# Mutating a nanobody against an ABM domain protein

The target was an ABM domain-containing protein from Verrucomicrobiae, possibly a single domain of a longer chain. Its binding site lay mostly on helices, with a few strand and loop residues alongside.

Target sequence: MFAVVVTIKAVSGKADDMIKALENNARHSRQEESCLKWEWSRHVDDPDKFAIYELYTDREAFLAHKASEHFAHWVEESTPCIEEKVAGQYDVTDPDVR

Starting nanobody (VHH): QVQLQESGGGLVQAGGSLRLSCAASGYISSDTIFGWYRQAPGKEREFVAAILSPDIINYADSVKGRFTISRDNAKNTVYLQMNSLKPEDTAVYYCAARDVDDDWDRYWGQGTQVTVSS

A model of the two together, with the target as the first chain:
């Protein structure tokens, strides 16, 4: 499995637009057969800070996600809302199979 | 930096075919995603197709089965084969490039006009 962890600081006053972009990306990403999880969260103290947890079957599934139409929409809609974005890519070595 | 130059646009009758080309120069790698977008007069630019590799290709529903995107890494060129063209395919077609690791640095060509007459 392949995991992606993203943190975002939204431009002040753009948090509602950021949420719309996150909701659209989440809805479409969850329909990808090889996207096992796509969850976004809001920071407990800063309403302009967000985190995304993405889980895919493998890195190729993540690359297919980035080449998708809804990802292109995500780039268009989110770019004016992002002040900072940090992303990390991880191989899952101890998966939770409960 | 990446520079993109489209060619192959023109006037064609409905049901006809065109092949668009996008010559890329500068830093191009196996991690570069190429795309085709189009913009009709008075409309927003819309996604047409994207390619990372022969196994990672996506199309807009409106062009599936009619359009084929491909890339020739030896020539740094991306193609859009457009078959069974319809008047609603009339638009300026743009080539775009971005790296899989940097979604914000998108590069655009200047566009090529495609006109489909009825």
């Amino acid at each position: 499995m392949f995991a992606v962890v993203v943190t975002i600081k939204a431009v002040s006053g753009k948090a509602d637009d950021m949420i719309k972009a996150l909701e659209n990306n989440a809805r479409h990403s969850r329909q990808e057969e090889s996207c096992l999880k796509w969850e976004w969260s809001r920071h407990v103290d800063d309403p302009d800070k967000f985190a995304i947890y993405e889980l895919y079957t493998d890195r190729e599934a993540f690359l297919a996600h980035k080449a998708s139409e809804h990802f292109a929409h995500w780039v268009e809609e989110s770019t004016p809302c992002i002040e900072e974005k940090v992303a990390g890519q991880y191989d899952v070595t101890d998966p939770d199979v409960r | 930096q990446v520079q993109l130059q489209e060619s192959g646009g023109g006037l064609v009758q409905a049901g006809g075919s065109l092949r668009l080309s996008c010559a890329a120069s500068g830093y191009i790698s196996s991690d570069t995603i190429f795309g085709w977008y189009r913009q009709a007069p008075g409309k927003e630019r819309e996604f047409v197709a994207a390619i990372l590799s022969p196994d990672i290709i996506n199309y807009a529903d409106s062009v599936k089965g009619r359009f084929t995107i491909s890339r020739d890494n030896a020539k740094n060129t991306v193609y859009l084969q457009m078959n069974s063209l319809k008047p609603e395919d009339t638009a300026v077609y743009y080539c775009a490039a971005r790296d899989v690791d940097d979604d914000w640095d998108r590069y655009w060509g200047q566009g090529t006009q495609v006109t489909v007459s009825s």

All structures were computed, and every verdict on binding came from a predicted score for the interface, with nothing measured. Residues are numbered sequentially along each chain, without an antibody numbering scheme.

In the starting model, the nanobody's CDR2 lay against target L63, A64, A67 and S68, while CDR3 reached from target L63 and K66 across to I82, K85 and Q89. All mutations were in the nanobody, and each trial was made from, and compared with, the best design so far.

## Trial 1: R106L

R106L left predicted affinity about the same. In CDR3, the arginine had rested against target V75 and formed a salt bridge with E76, whereas leucine only grazed V75. That charge pair therefore appeared dispensable, and the starting design stayed in place.

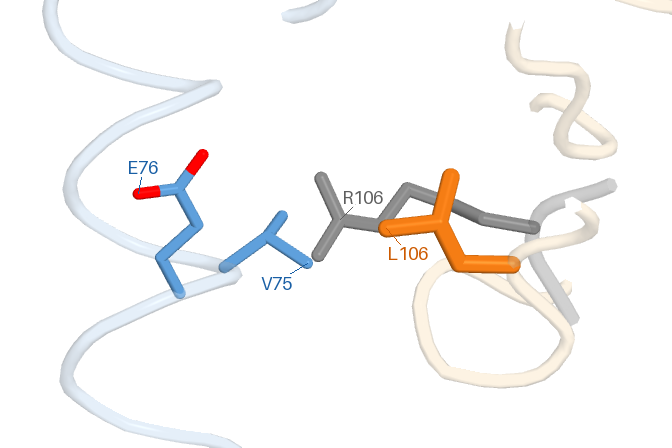
R106L beside target V75 and E76, with the old side chain gray, the new one orange and target residues blue. The close-ups each come from a single predicted structure, whose polar contacts are dashed; a bond that most other predictions lack is treated as absent in the text.

## Trial 2: I33N

The I33N variant was far inferior by the score and was dropped. This CDR1 isoleucine had leaned on target K66, and with asparagine the complex could not be modelled reliably. Lysine has a long hydrocarbon stem, which probably suits a nonpolar neighbour better than an amide.

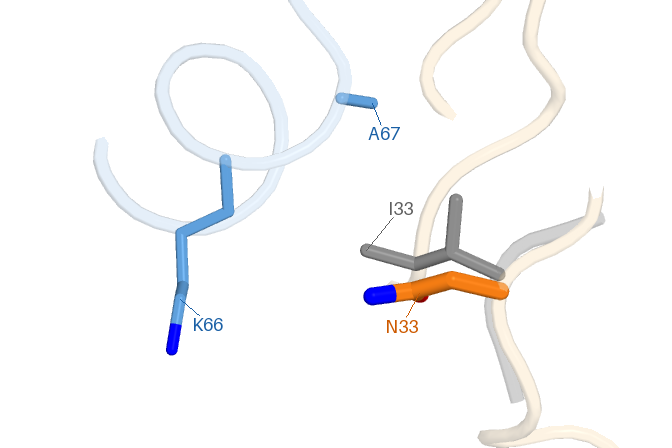
I33N near target K66 and A67, with the variant overlaid on the earlier pose.

## Trial 3: A50I and L52W

Together, A50I and L52W were expected to reduce affinity sharply, and neither was kept. In CDR2, A50 had just reached target A67, and L52 had sat against L63. The variant had no dependable binding arrangement. Added bulk may have crowded the helix, though either mutation could have been responsible.

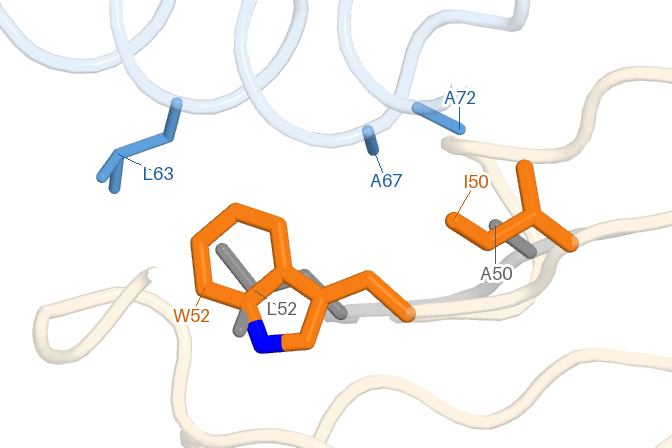
A50I and L52W with target L63, A67 and A72.

## Trial 4: D103F

D103F brought a steep fall in predicted affinity and was discarded. The CDR3 aspartate had formed salt bridges with target K66 and K85 while touching F71. Phenylalanine cannot pair with those positive charges, which may explain why its placement on the target became uncertain.

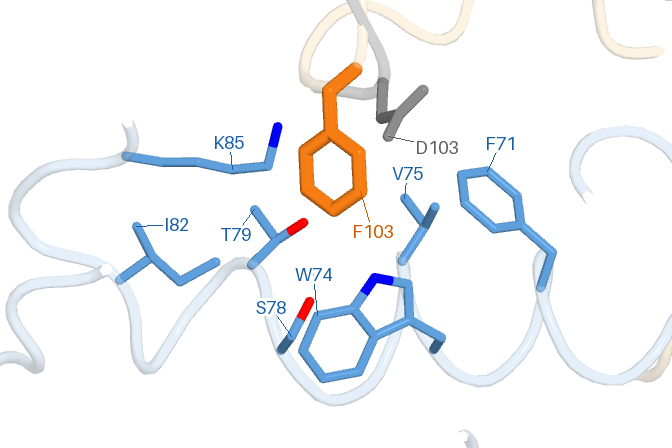
D103F amid target residues including F71, V75 and K85.

## Trial 5: N58Q

By the score, N58Q was on a par with the best design so far and did not replace it. The longer CDR2 amide kept contact with target A67 and S68 but lost asparagine's hydrogen bond to the A67 backbone. Nanobody R106 also left target V75. Neither loss seemed to matter much.

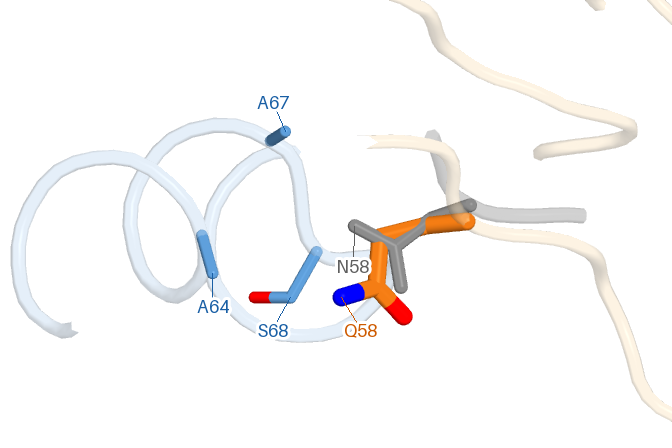
N58Q next to target A64, A67 and S68.

## Trial 6: D103L

D103L was expected to reduce affinity greatly and was set aside. Leucine removed the charge that had engaged target K66 and K85, and no trustworthy pose emerged. Since leucine is smaller than phenylalanine, the ring's bulk alone was unlikely to explain the earlier result.

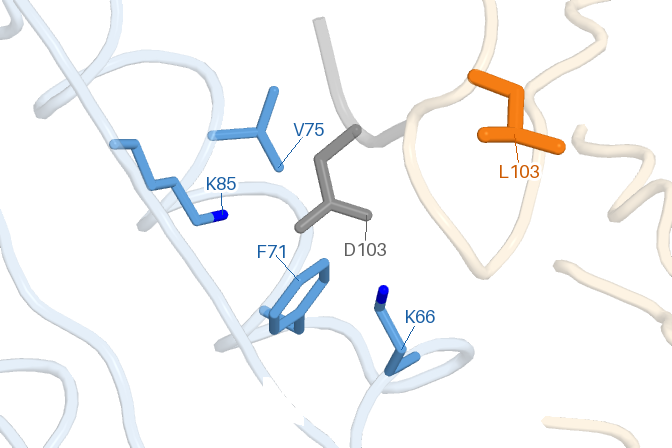
D103L overlaid on the earlier pose, with target K66, F71, V75 and K85.

## Trial 7: D103N

With D103N, the design was far inferior by the score and went no further. Its binding arrangement was again uncertain. Asparagine nearly matches aspartate in shape and can form hydrogen bonds, but it is neutral. This pointed to the negative charge itself as what target K66 and K85 required.

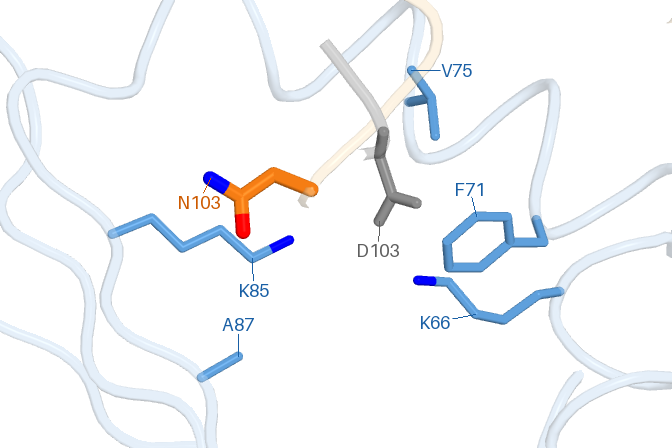
D103N with target residues including K66, F71 and K85.

## Trial 8: D101S

Predicted affinity held steady with D101S, which was not adopted. The CDR3 aspartate's hydrogen bond to target Q89 gave way to faint contact with Q89 and K66. Nanobody D102 took over the salt bridge to target K85 from D103, while D103 gained packing against K66 and W104 against V75. These shifts may have offset the loss.

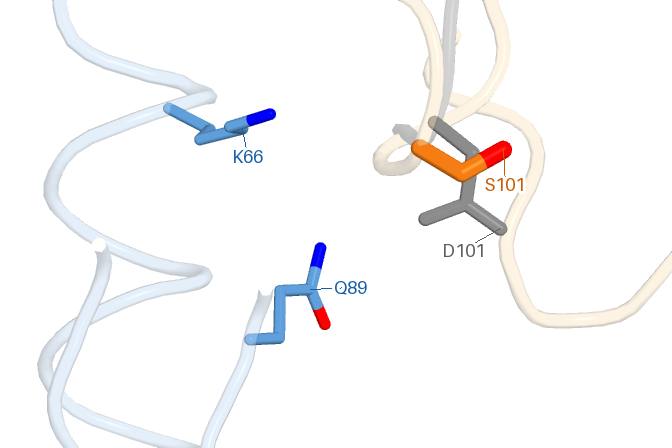
D101S near target K66 and Q89.

## Trial 9: D31E

D31E made no appreciable difference to the score and was not carried forward. The CDR1 aspartate had no consistent partner, but the longer glutamate reached target R59 in a salt bridge. Nanobody I33 also gained contact with target A67. Charge pairs at an interface's edge compete with water, which may explain the lack of benefit.

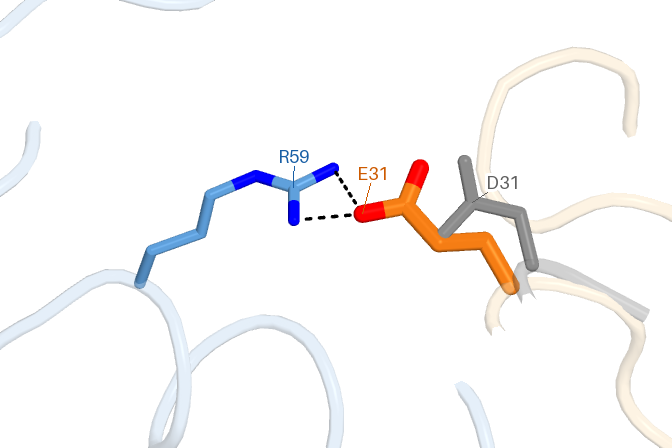
D31E alongside target R59.

## Trial 10: A50H

The A50H variant was plainly inferior by the score, so alanine stayed. It had only brushed target A67, and histidine left the pose in doubt. Alanine's light contact evidently did not guarantee room for a larger, more polar ring.

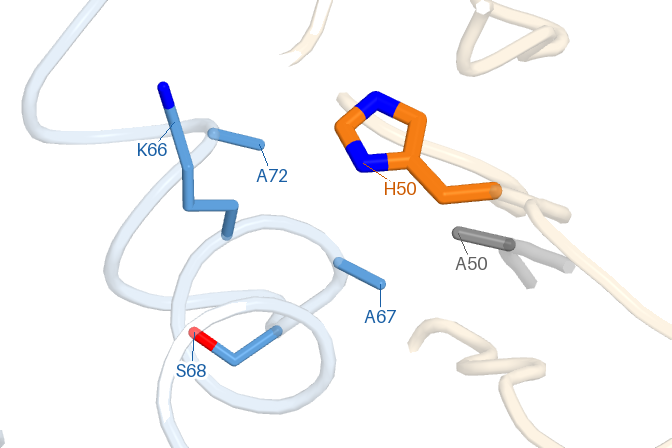
A50H with target K66, A67, S68 and A72.

## Trial 11: V100W and D103L

Combining V100W with D103L was expected to reduce affinity heavily, and both were dropped. In CDR3, V100 had touched target L63 and hydrogen-bonded through its backbone to K66, while D103 had paired with the target lysines. No reliable pose remained. D103L alone had already caused a large loss, so tryptophan's own effect was unknown.

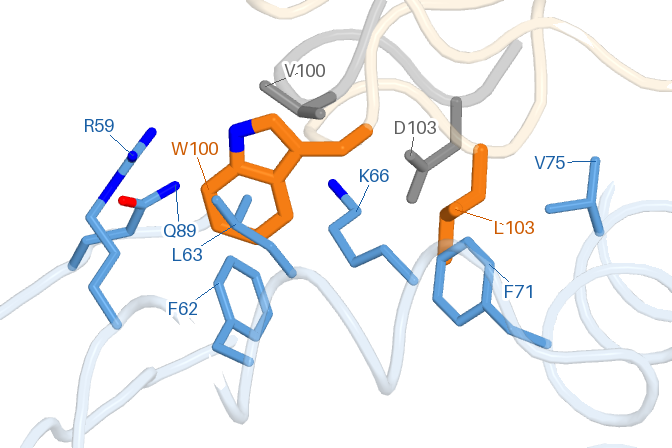
V100W and D103L overlaid on the earlier pose, with target residues including L63, K66 and F71.

## Trial 12: N58D

N58D was far superior by the score and became the best design so far. Aspartate kept contact with target S68 but left A67, hydrogen-bonding to the backbone of E69 instead. A carboxylate is a strong acceptor for a backbone NH group, so it probably suited this spot better than the neutral amide of asparagine or glutamine.

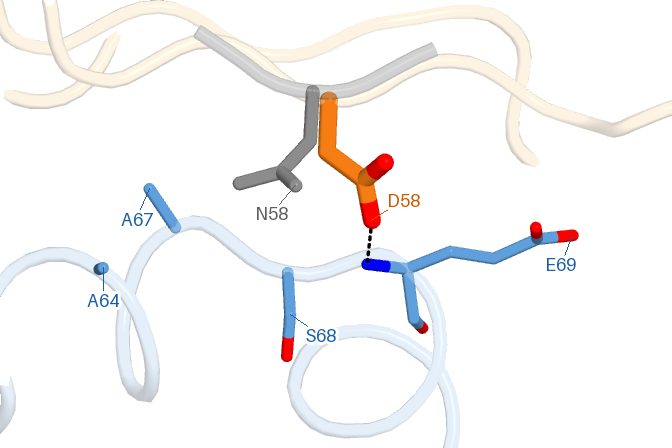
N58D beside target A64, A67, S68 and E69.

## Trial 13: R98K

R98K, made on the N58D design, was expected to reduce affinity severely and was not kept. The CDR3 arginine had hydrogen-bonded to the backbone of target K66 and lain against F71. Lysine made only glancing contact with either. Since the charge was preserved, arginine's reach and flat, hydrogen-bonding guanidinium group were probably what counted.

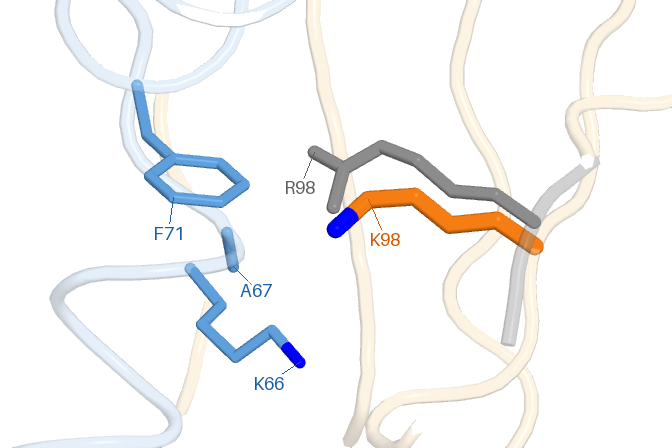
R98K with target K66, A67 and F71.

## Trial 14: W104L

W104L was expected to enhance affinity clearly, and it joined N58D in the best design so far. The CDR3 tryptophan had touched target T79, I82 and K85, and leucine retained T79 and I82. A compact nonpolar side chain may have fitted more comfortably, although the contacts alone did not explain the gain.

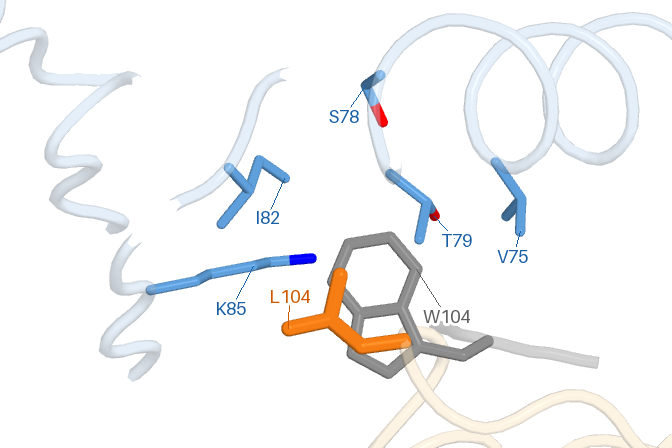
W104L among target residues including T79, I82 and K85.

## Trial 15: D58E and R98T

The D58E and R98T pair proved far inferior by the score and was discarded. Glutamate still touched target S68 but lost the E69 backbone bond, and threonine kept none of arginine's contacts with K66 and F71. Gains elsewhere, including a salt bridge from nanobody D31 to target R59, did not compensate. R98K suggested that losing arginine could suffice, so glutamate's share was unclear.

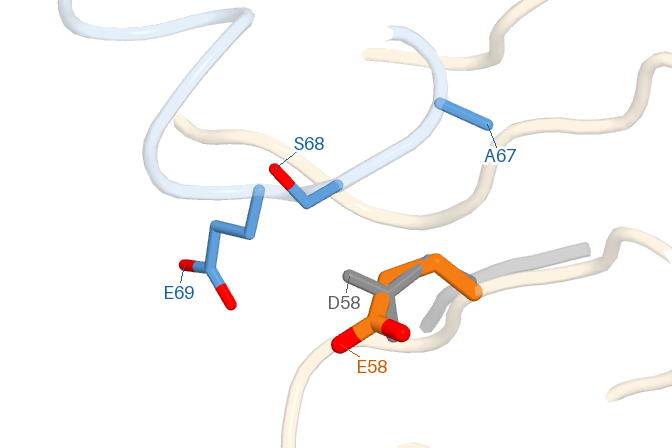
D58E near target A67, S68 and E69.

## Trial 16: D55S

D55S was level with the best design so far by the score and was left out. At this CDR2 position, aspartate and serine both only skimmed target E60. Removing a negative charge near that glutamate brought no evident benefit, perhaps because the two were scarcely in contact.

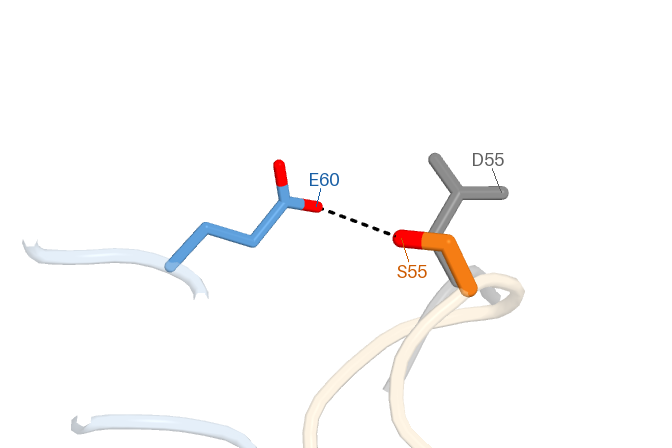
D55S beside target E60.

## Trial 17: D31L and R106Q

With D31L and R106Q, the design was clearly superior by the score, and both were carried forward. Leucine, like aspartate, only grazed target R59, while glutamine gave up arginine's contact with V75 and salt bridge with E76. Elsewhere, nanobody L104 gained contact with target K85, and D103 left V75. These contacts offered no clear explanation, and neither mutation could be credited alone.

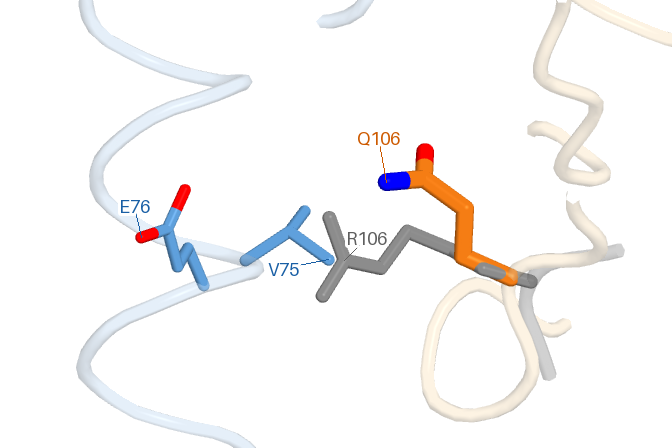
R106Q with target V75 and E76.

## Trial 18: I33D and D58H

I33D with D58H was expected to reduce affinity by a wide margin, and neither was retained. Isoleucine had lain against target K66 and A67, and aspartate had touched S68 and bonded to the E69 backbone. The variant could not be placed with confidence. Losing either the nonpolar contact or the carboxylate could have accounted for this.

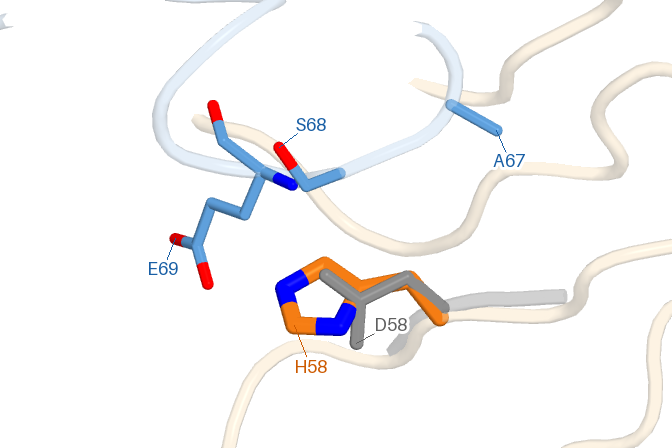
D58H overlaid on the earlier pose, with target A67, S68 and E69.

## Trial 19: I33V and V100W

The variant carrying I33V and V100W was far inferior by the score and was dropped. It adopted a different pose, in which V33 had no lasting target contact. W100 left valine's place by target L63 and K66 to lie against W74, V75 and K85, with a backbone hydrogen bond to K85. Tryptophan may have been too large for the original site, but the shorter V33 could also have contributed.

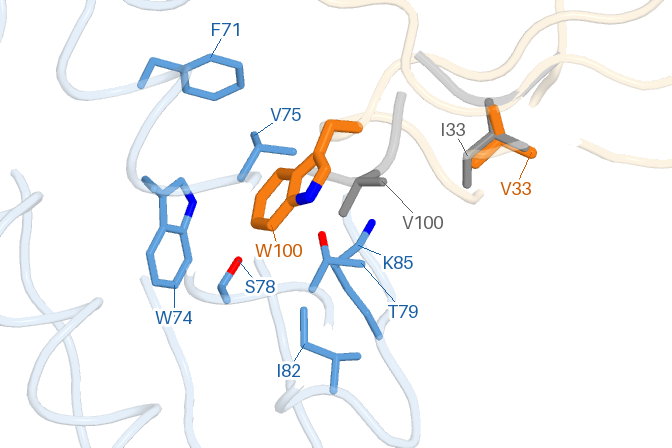
V100W and I33V with target residues including W74, V75 and K85, with the old binder overlaid on the new pose.

## What the predictions favor

The best design overall came from trial 17 and carried D31L, N58D, W104L and R106Q. It was far superior to the start by the score, and its interface was modelled with confidence.

Final nanobody: QVQLQESGGGLVQAGGSLRLSCAASGYISSLTIFGWYRQAPGKEREFVAAILSPDIIDYADSVKGRFTISRDNAKNTVYLQMNSLKPEDTAVYYCAARDVDDDLDQYWGQGTQVTVSS

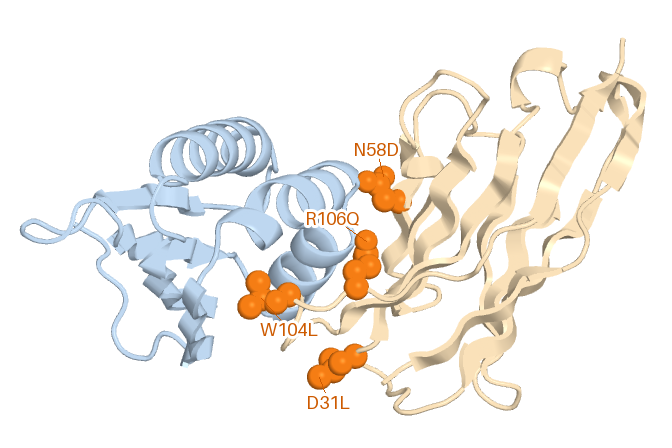
The whole final complex, with the target pale blue, the nanobody pale orange and side chains differing from the start as orange spheres.

The predictions favored precise polar partners: nanobody D103 between target K66 and K85, R98 against the K66 backbone and F71, and D58 at the E69 backbone. Around these, they favored medium-sized nonpolar side chains, with nanobody I33 against target K66 and A67, and L104 against I82 and K85. Nanobody L52, I56 and V100 covered target L63, and framework F47 met E69 and A72, though none was tested alone.

Peripheral contacts from nanobody positions 31, 55, 101 and 106 appeared optional. For predicted affinity, the changes to avoid were neutralizing D103, replacing R98 even with lysine, making position 33 polar, and adding bulk at position 50 or, less certainly, at 52 and 100.